The surface this nanobody covers is a mostly helical face of the target, together with the loop near its C-terminus, and it mixes charged side chains with exposed aromatic ones. The target is a cyclic-phosphate processing Receiver domain-containing protein from the Parcubacteria group, and the sequence may be just one domain of it.

Target: MKIFLDDQAWGDVREARVPRGWRVAVNFAEFKALIEESYETGDKVEAISFDNDLGEGSGELIEGVEIMKWLSERYPEIFRPEVEITVHSENVEAKRNMLGKIKFWQERVDELIAAKDRPDPWNELKVK

Starting nanobody: QVQLVESGGGLVQAGDSLRLSCAASGRDFEFSDMGWFRQAPGKERERVASITDTGGSPDYADSVKGRFTISRDNAKRTLYLQMNTLKPEDTAVYYCAASISPLLVYWGQGTQVTVSS

A model of the two together, with the target as the first chain:
Amino acid sequence: MKIFLDDQAWGDVREARVPRGWRVAVNFAEFKALIEESYETGDKVEAISFDNDLGEGSGELIEGVEIMKWLSERYPEIFRPEVEITVHSENVEAKRNMLGKIKFWQERVDELIAAKDRPDPWNELKVK
Amino acid sequence: QVQLVESGGGLVQAGDSLRLSCAASGRDFEFSDMGWFRQAPGKERERVASITDTGGSPDYADSVKGRFTISRDNAKRTLYLQMNTLKPEDTAVYYCAASISPLLVYWGQGTQVTVSS
């Protein structure tokens, strides 16, 4: 499964830019559903491309970096080196920050996997 | 890995101000969210304040809003907590924390803050 996270729903411009054979998620709810489908069906995640500027088109006000943080907590194994994780945001500062976090998590993926299922003291309301 | 060292704790009177510092080592500081937590005797550790790796979106426990200010200096690899109008109920061990991922939280050793009436 290859996932393209982008909230732009206007016209053929965005659809023309999505690589062939990639699944599109326009918000967090759709992204989460695709990840869950991957685990339910055994169609393993092979690639994800993130945009950071999500919100107005999706009806949700959540940035792509927050979705990445959720992914690192819930499914840290997706940060293994065989999974291609990229950023297509036009916001240069956000792109650099997101790429830095991806590299950081990939370097520590075994640590993240071993920590899976720990309570999150940072955010009381998060669940496994 | 992040190593965290708190300083600036002590004994003060109600109404006083105190500034806590947390020195962080390691390259991981740049991408870590940072926070201050506290634990009073017989109570669970609670979040006091947190700040993102970019310094945006500070968040505070309701009990400290308007009195405490969290800040970070990424060039100095230092996290701060400015505590104004201290109350006896602020008495606790204060811990610096770094969140590399929501799953991985690194803790300092703690610094004692005691507020006498």

Structures and outcomes alike were computed, and nothing was measured at the bench. Numbering runs sequentially along each chain rather than following an antibody scheme. Every substitution was in the binder and was made on the baseline, meaning the best design up to that point.

Round 1 was E30G in CDR1, where the glutamate had no steady contact with the target. In the model, it appeared to impair binding. The variant could not be placed reliably on the target, and contacts don't explain why, though glycine may have made the loop too flexible.

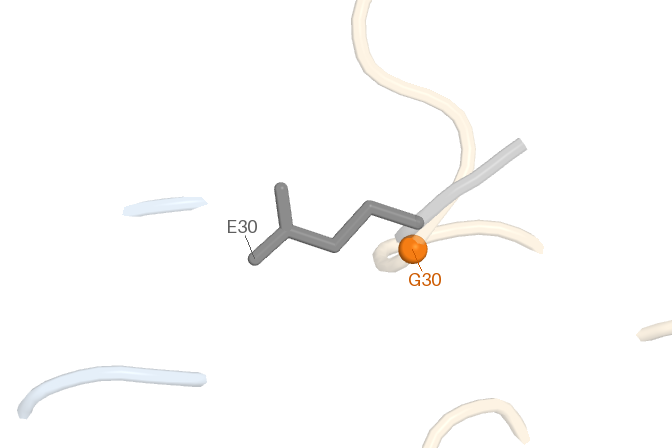
E30G, with no target residue close enough to draw; in the close-ups, old side chains are gray, new ones orange and target residues blue. The close-ups each come from a single predicted structure, whose polar contacts are dashed; the description keeps to bonds found in a majority of the models.

Round 2 tried S101T in CDR3, at a serine that grazed target S72, E73, W105 and L112. Compared with the baseline, it was predicted to preserve affinity. Threonine only brushed the same residues, minus W105, while binder L103 picked up target D120. The extra methyl apparently fitted without adding much, and it was not kept.

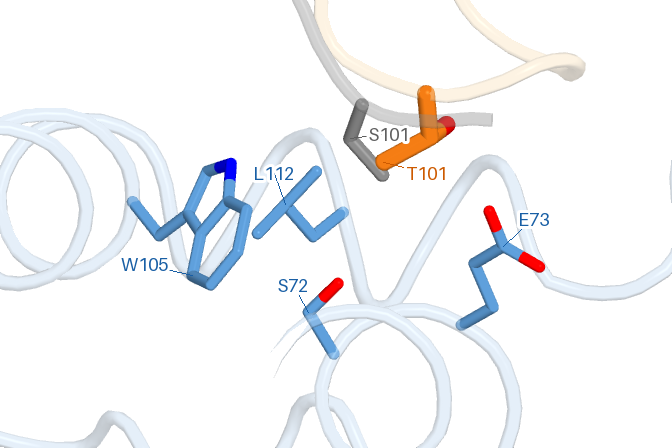
S101T beside target S72, E73, W105 and L112.

Round 3 combined F29D in CDR1 with L103Y in CDR3. The phenylalanine had no consistent target contact, while the leucine lay against target E73, A115 and K116. With both in place, predicted binding fell sharply. No dependable pose emerged. F29 may support its own loop, a job aspartate would do poorly, but the pairing leaves the blame unassigned.

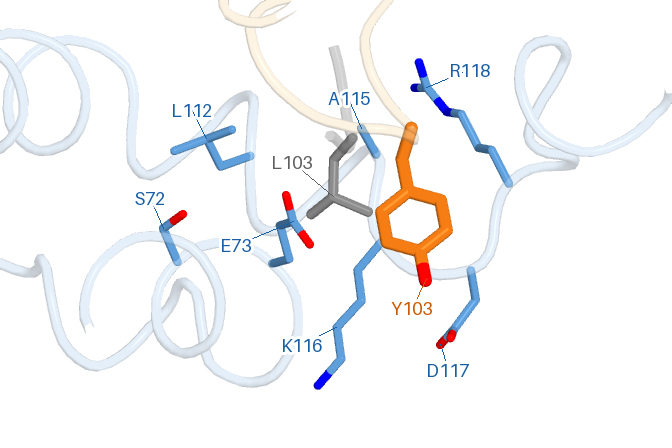
L103Y with nearby target residues, including E73, A115 and K116.

Round 4 paired D33E with L103V. D33 in CDR1 formed a salt bridge with target K69 and touched W122, and L103 had the contacts just described. Relative to the baseline, the pair weakened the predicted association. The binding geometry was uncertain. Valine may have been too short to span the leucine's site, though neither substitution was isolated.

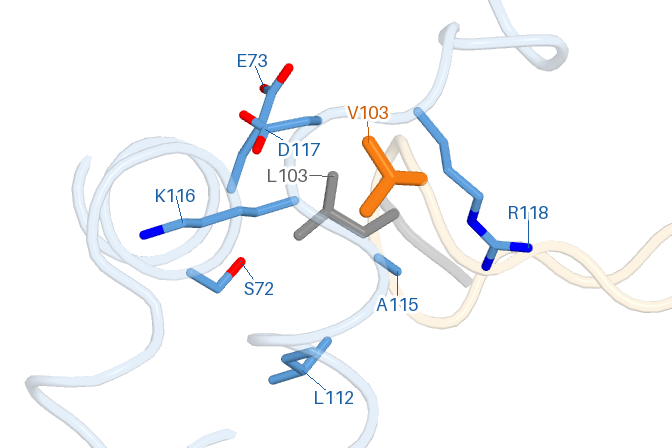
L103V near target E73, L112, A115 and K116.

Round 5 made F31I and D33I in CDR1, replacing the ring that rested on target G100 and K101 and the aspartate that met target K69 and W122. The predicted result was a loss in affinity. The model found no convincing placement. Isoleucine can neither form a salt bridge nor reproduce a flat ring, so either change could have mattered.

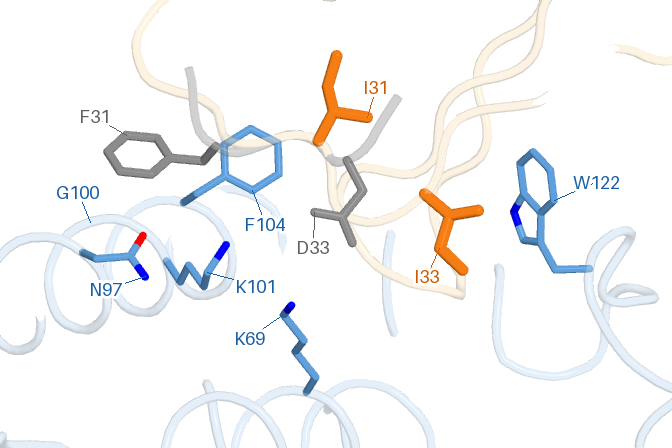
D33I and F31I with target K69, G100, K101, F104 and W122.

Round 6 installed L103F and L104I in CDR3. The first leucine contacted target E73, A115 and K116, and the second E111, L112 and A115. This variant was expected to be an equivalent binder. Phenylalanine kept target A115 and K116 and traded E73 for R118 and D120, while isoleucine retained its predecessor's partners. Hydrophobic coverage seemed broadly conserved, and the baseline stood.

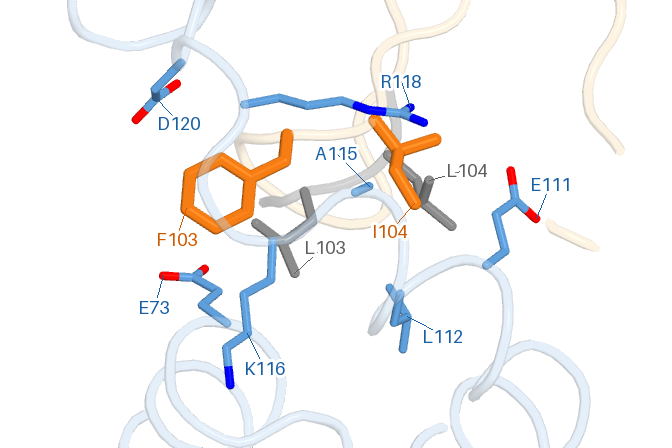
L103F and L104I against target E111, L112, A115, K116, R118 and D120.

Round 7 brought D33H together with T54Y, changing the aspartate paired with target K69 and a CDR2 threonine that just reached target N97. As modeled, the combination appeared to impair binding. There was no trustworthy pose to inspect. Lost negative charge and added bulk were both plausible causes.

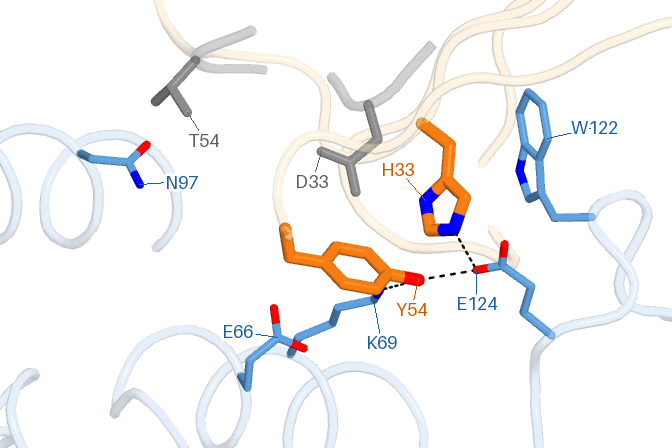
D33H and T54Y near target K69, N97, W122 and E124.

Round 8 was S99R, at a CDR3 serine that sat against target W122. Compared with the baseline, it was predicted to enhance affinity. Arginine kept the tryptophan contact and added a salt bridge to target D120, probably because it offered both a long stem for the ring and a positive tip for the acid.

The surroundings shifted too. Binder R47 in the framework met target W122 and binder P102 met target K69, while binder D33 lost its hold on both and binder L103 left target A115. S99R was carried forward.

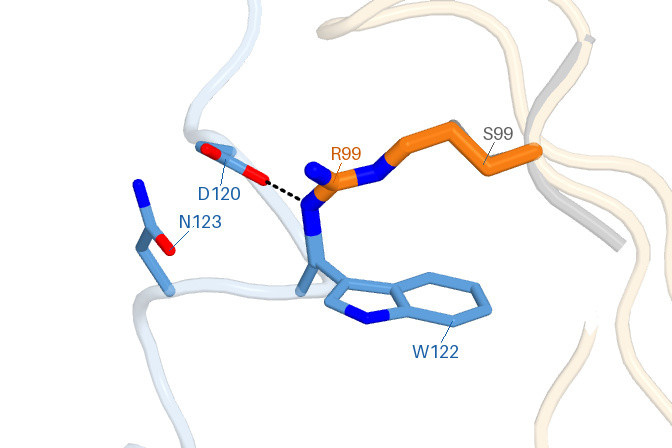
S99R with target D120, W122 and N123.

Round 9 combined S101H and L103R. The serine lightly touched target S72, W105 and L112, and the leucine now contacted target E73 and D120. With these in place, predicted binding stayed level. Histidine hydrogen-bonded to target S72 and settled against E73, W105 and L112. Arginine formed a salt bridge with target E73, touched A115 and bonded to the backbone of K116 and R118.

The cost of burying polar groups may have offset these gains, as may contacts lost elsewhere, including binder F31 with target K101. Neither substitution was kept.

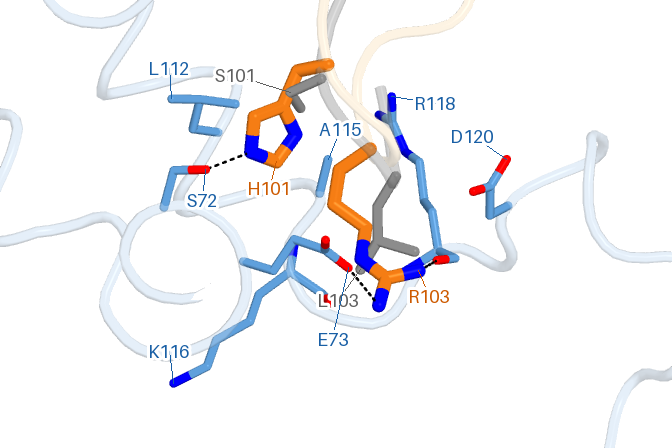
L103R and S101H among target S72, E73, L112, A115, K116 and R118.

Round 10 tested S50N in CDR2, another serine bordering target W122. Relative to the baseline, it made no real difference to the predicted association. Asparagine still touched the tryptophan, binder R47 lost that contact, and binder S101 gained one with target W105. Either small polar residue seemed adequate, so serine stayed.

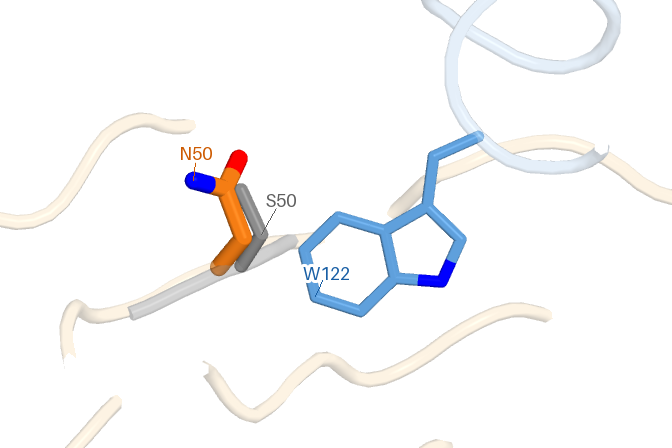
S50N next to target W122.

Round 11 paired F31L with L103W. The phenylalanine covered target G100, K101 and F104, and the leucine touched target E73 and D120. The prediction was a large loss in affinity. L31 kept target G100 and F104 and made a backbone hydrogen bond to K101, but no longer nestled against that lysine. W103 lay along target A115 through R118, and binder P102 lost target K69. Poorer coverage at 31 or a bulky ring displacing CDR3 could each have contributed.

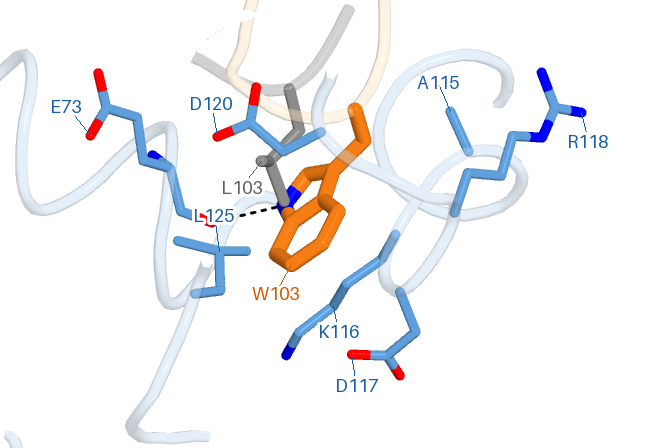
L103W with target E73, A115, K116, D117, R118 and D120.

Round 12 shortened a CDR3 side chain with L104V, where leucine contacted target E111, L112 and A115. The variant was expected to bind about as well as the baseline. Valine gave up target A115, but binder L103 picked it up, and binder S101 moved against target W105 and L112. The neighbors seemed to compensate, and the leucine was retained.

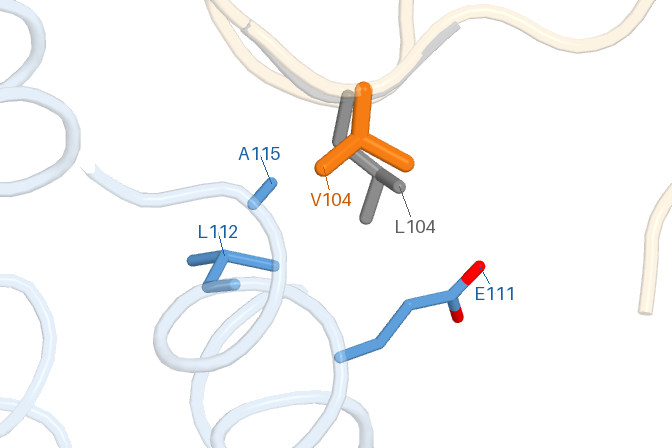
L104V facing target E111, L112 and A115.

Round 13 made R27N and D33S in CDR1. The arginine formed a salt bridge with target E107, though it also sat near the like-charged R108, and the aspartate now only skimmed target K69 and W122. In the model, the pair appeared to impair binding severely. No pose was well supported. Losing the E107 bridge was a plausible cause, but a contribution from position 33 could not be excluded.

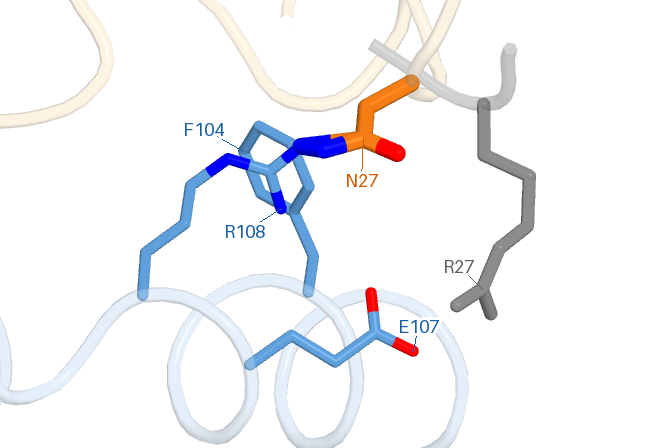
R27N near target F104, E107 and R108.

Round 14 combined D28T and D33E in CDR1. D28 touched target F104 and formed a salt bridge with R108, while D33 remained at the fringe of target K69 and W122. Compared with the baseline, the pair was predicted to enhance affinity. Threonine gave up the bridge and only grazed target F104, but glutamate lay against target W122 and hydrogen-bonded to it. Binder L103 regained target A115, and binder Y106 drew closer to target E111.

Glutamate's extra reach may have helped, although neither substitution was tested alone. D33E had also been part of the predicted loss in round 4, with a different partner and before S99R, so context probably mattered. Both substitutions joined the baseline.

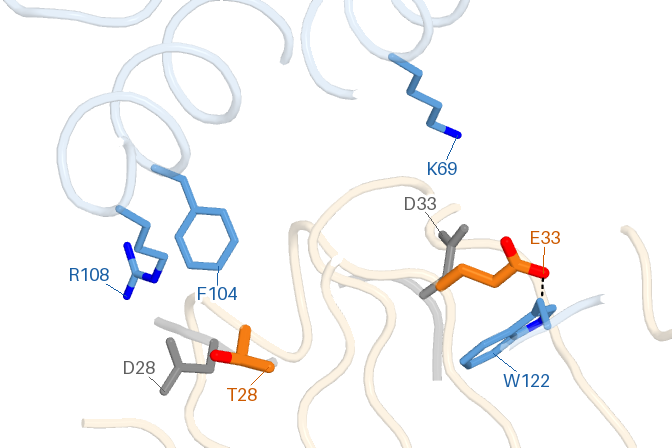
D28T and D33E with target K69, F104, R108 and W122.

Round 15 introduced F31E and I100D. The phenylalanine covered target G100, K101 and F104, with a backbone hydrogen bond to K101. The CDR3 isoleucine also leaned on target F104 and made a backbone hydrogen bond to W105. With both acids in place, predicted binding fell steeply. The complex could not be modeled with confidence. Two charges beside an aromatic patch were probably costly to strip of water, though their shares are unknown.

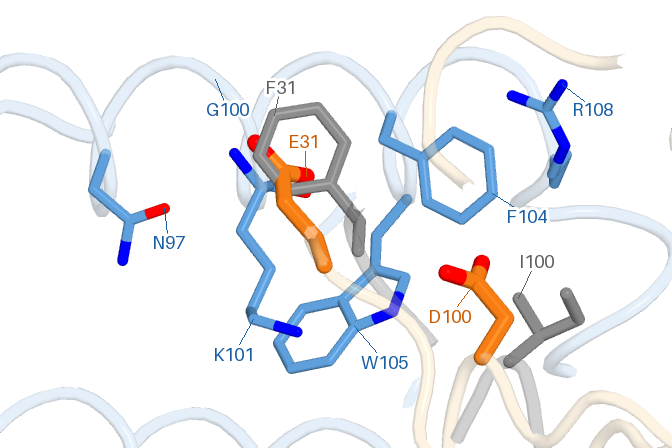
F31E and I100D, laid onto the earlier design's pose, near target G100, K101, F104 and W105.

Round 16 changed that same phenylalanine on target G100, K101 and F104, this time with F31M alone. Relative to the baseline, the predicted association was essentially unchanged. Methionine kept those partners and the backbone bond, suggesting that a long, flexible nonpolar chain could stand in for the ring. It was not carried forward.

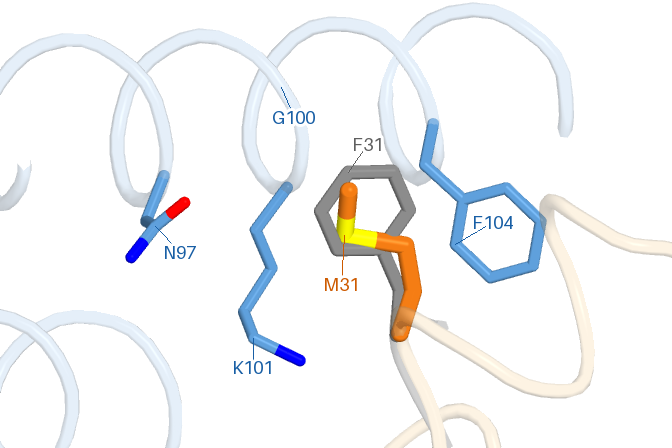
F31M against target N97, G100, K101 and F104.

Round 17 took L103Y by itself, with the leucine now contacting target E73, A115, K116 and D120. The predicted result was a loss in affinity. Tyrosine exchanged target D120 for D117 and R118, and binder P102 lost target K69, as it had in the tryptophan variant. That loss also occurred in the tolerated arginine variant, so it cannot be the whole explanation. Since phenylalanine was tolerated in round 6, the larger rings may simply have fitted less well. Leucine stayed.

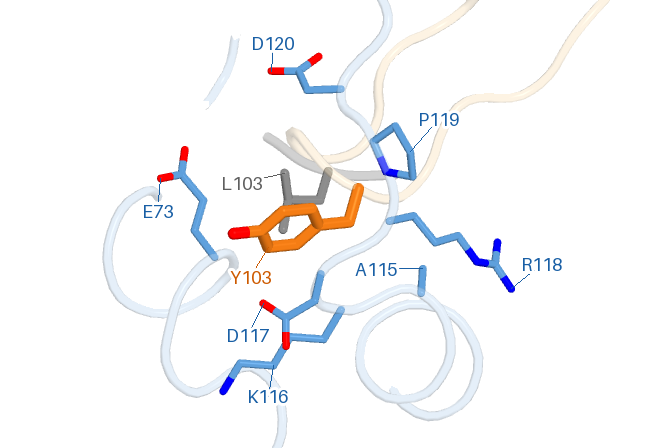
L103Y along target E73 and A115 through D120.

Round 18 was F31D, again replacing the ring over target G100, K101 and F104. With aspartate installed, the design was expected to be a far poorer binder. Only the backbone bond to target K101 survived at that position, and no salt bridge formed with the lysine. Binder R47 also lost target W122, and binder L104 lost target A115. Set beside methionine, this suggested that the site needed nonpolar coverage, even next to a positive charge.

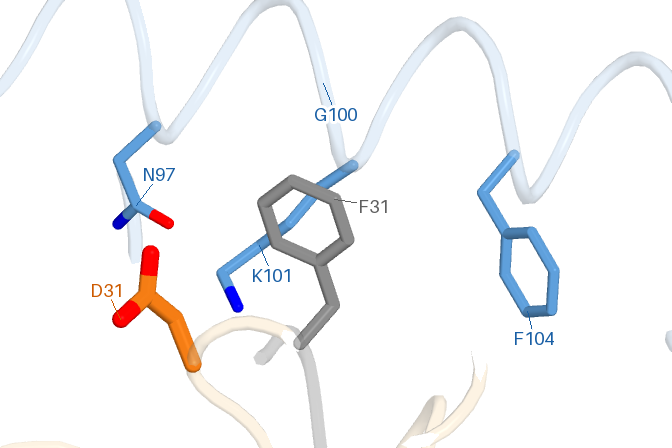
F31D near target N97, G100, K101 and F104.

The best design overall was the one from round 14, carrying D28T, D33E and S99R. It was predicted to bind far better than the start, with moderate confidence in the modeled interface.

Final nanobody: QVQLVESGGGLVQAGDSLRLSCAASGRTFEFSEMGWFRQAPGKERERVASITDTGGSPDYADSVKGRFTISRDNAKRTLYLQMNTLKPEDTAVYYCAARISPLLVYWGQGTQVTVSS

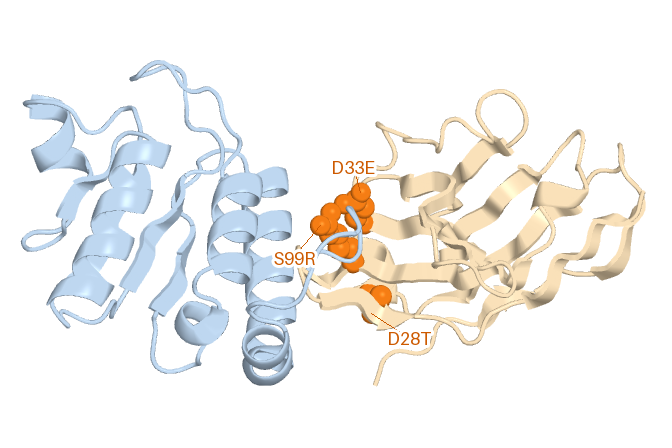
The final complex, with the target pale blue, the binder pale orange and side chains that differ from the start as orange spheres.

The predictions favored a binder that surrounds target W122, here using E33, F37, R47, S50, A97, R99 and V105. Arginine at 99, bridging to target D120, had the clearest individual support, while glutamate at 33 was favored only together with threonine at 28. The patch at target G100, K101 and F104 favored phenylalanine or methionine at binder 31, with I100 alongside. Binder R27 and D53 supplied salt bridges to target E107 and K101, though neither was tested alone.

Along target E111 to K116, leucine suited binder 103, and leucine, isoleucine or valine suited 104. Positions 50 and 101 tolerated modest changes without predicted gain. The things to avoid were acids against the target F104 patch, glycine at binder 30, and tyrosine or possibly tryptophan at 103. Extra contacts alone did not reliably improve predicted binding.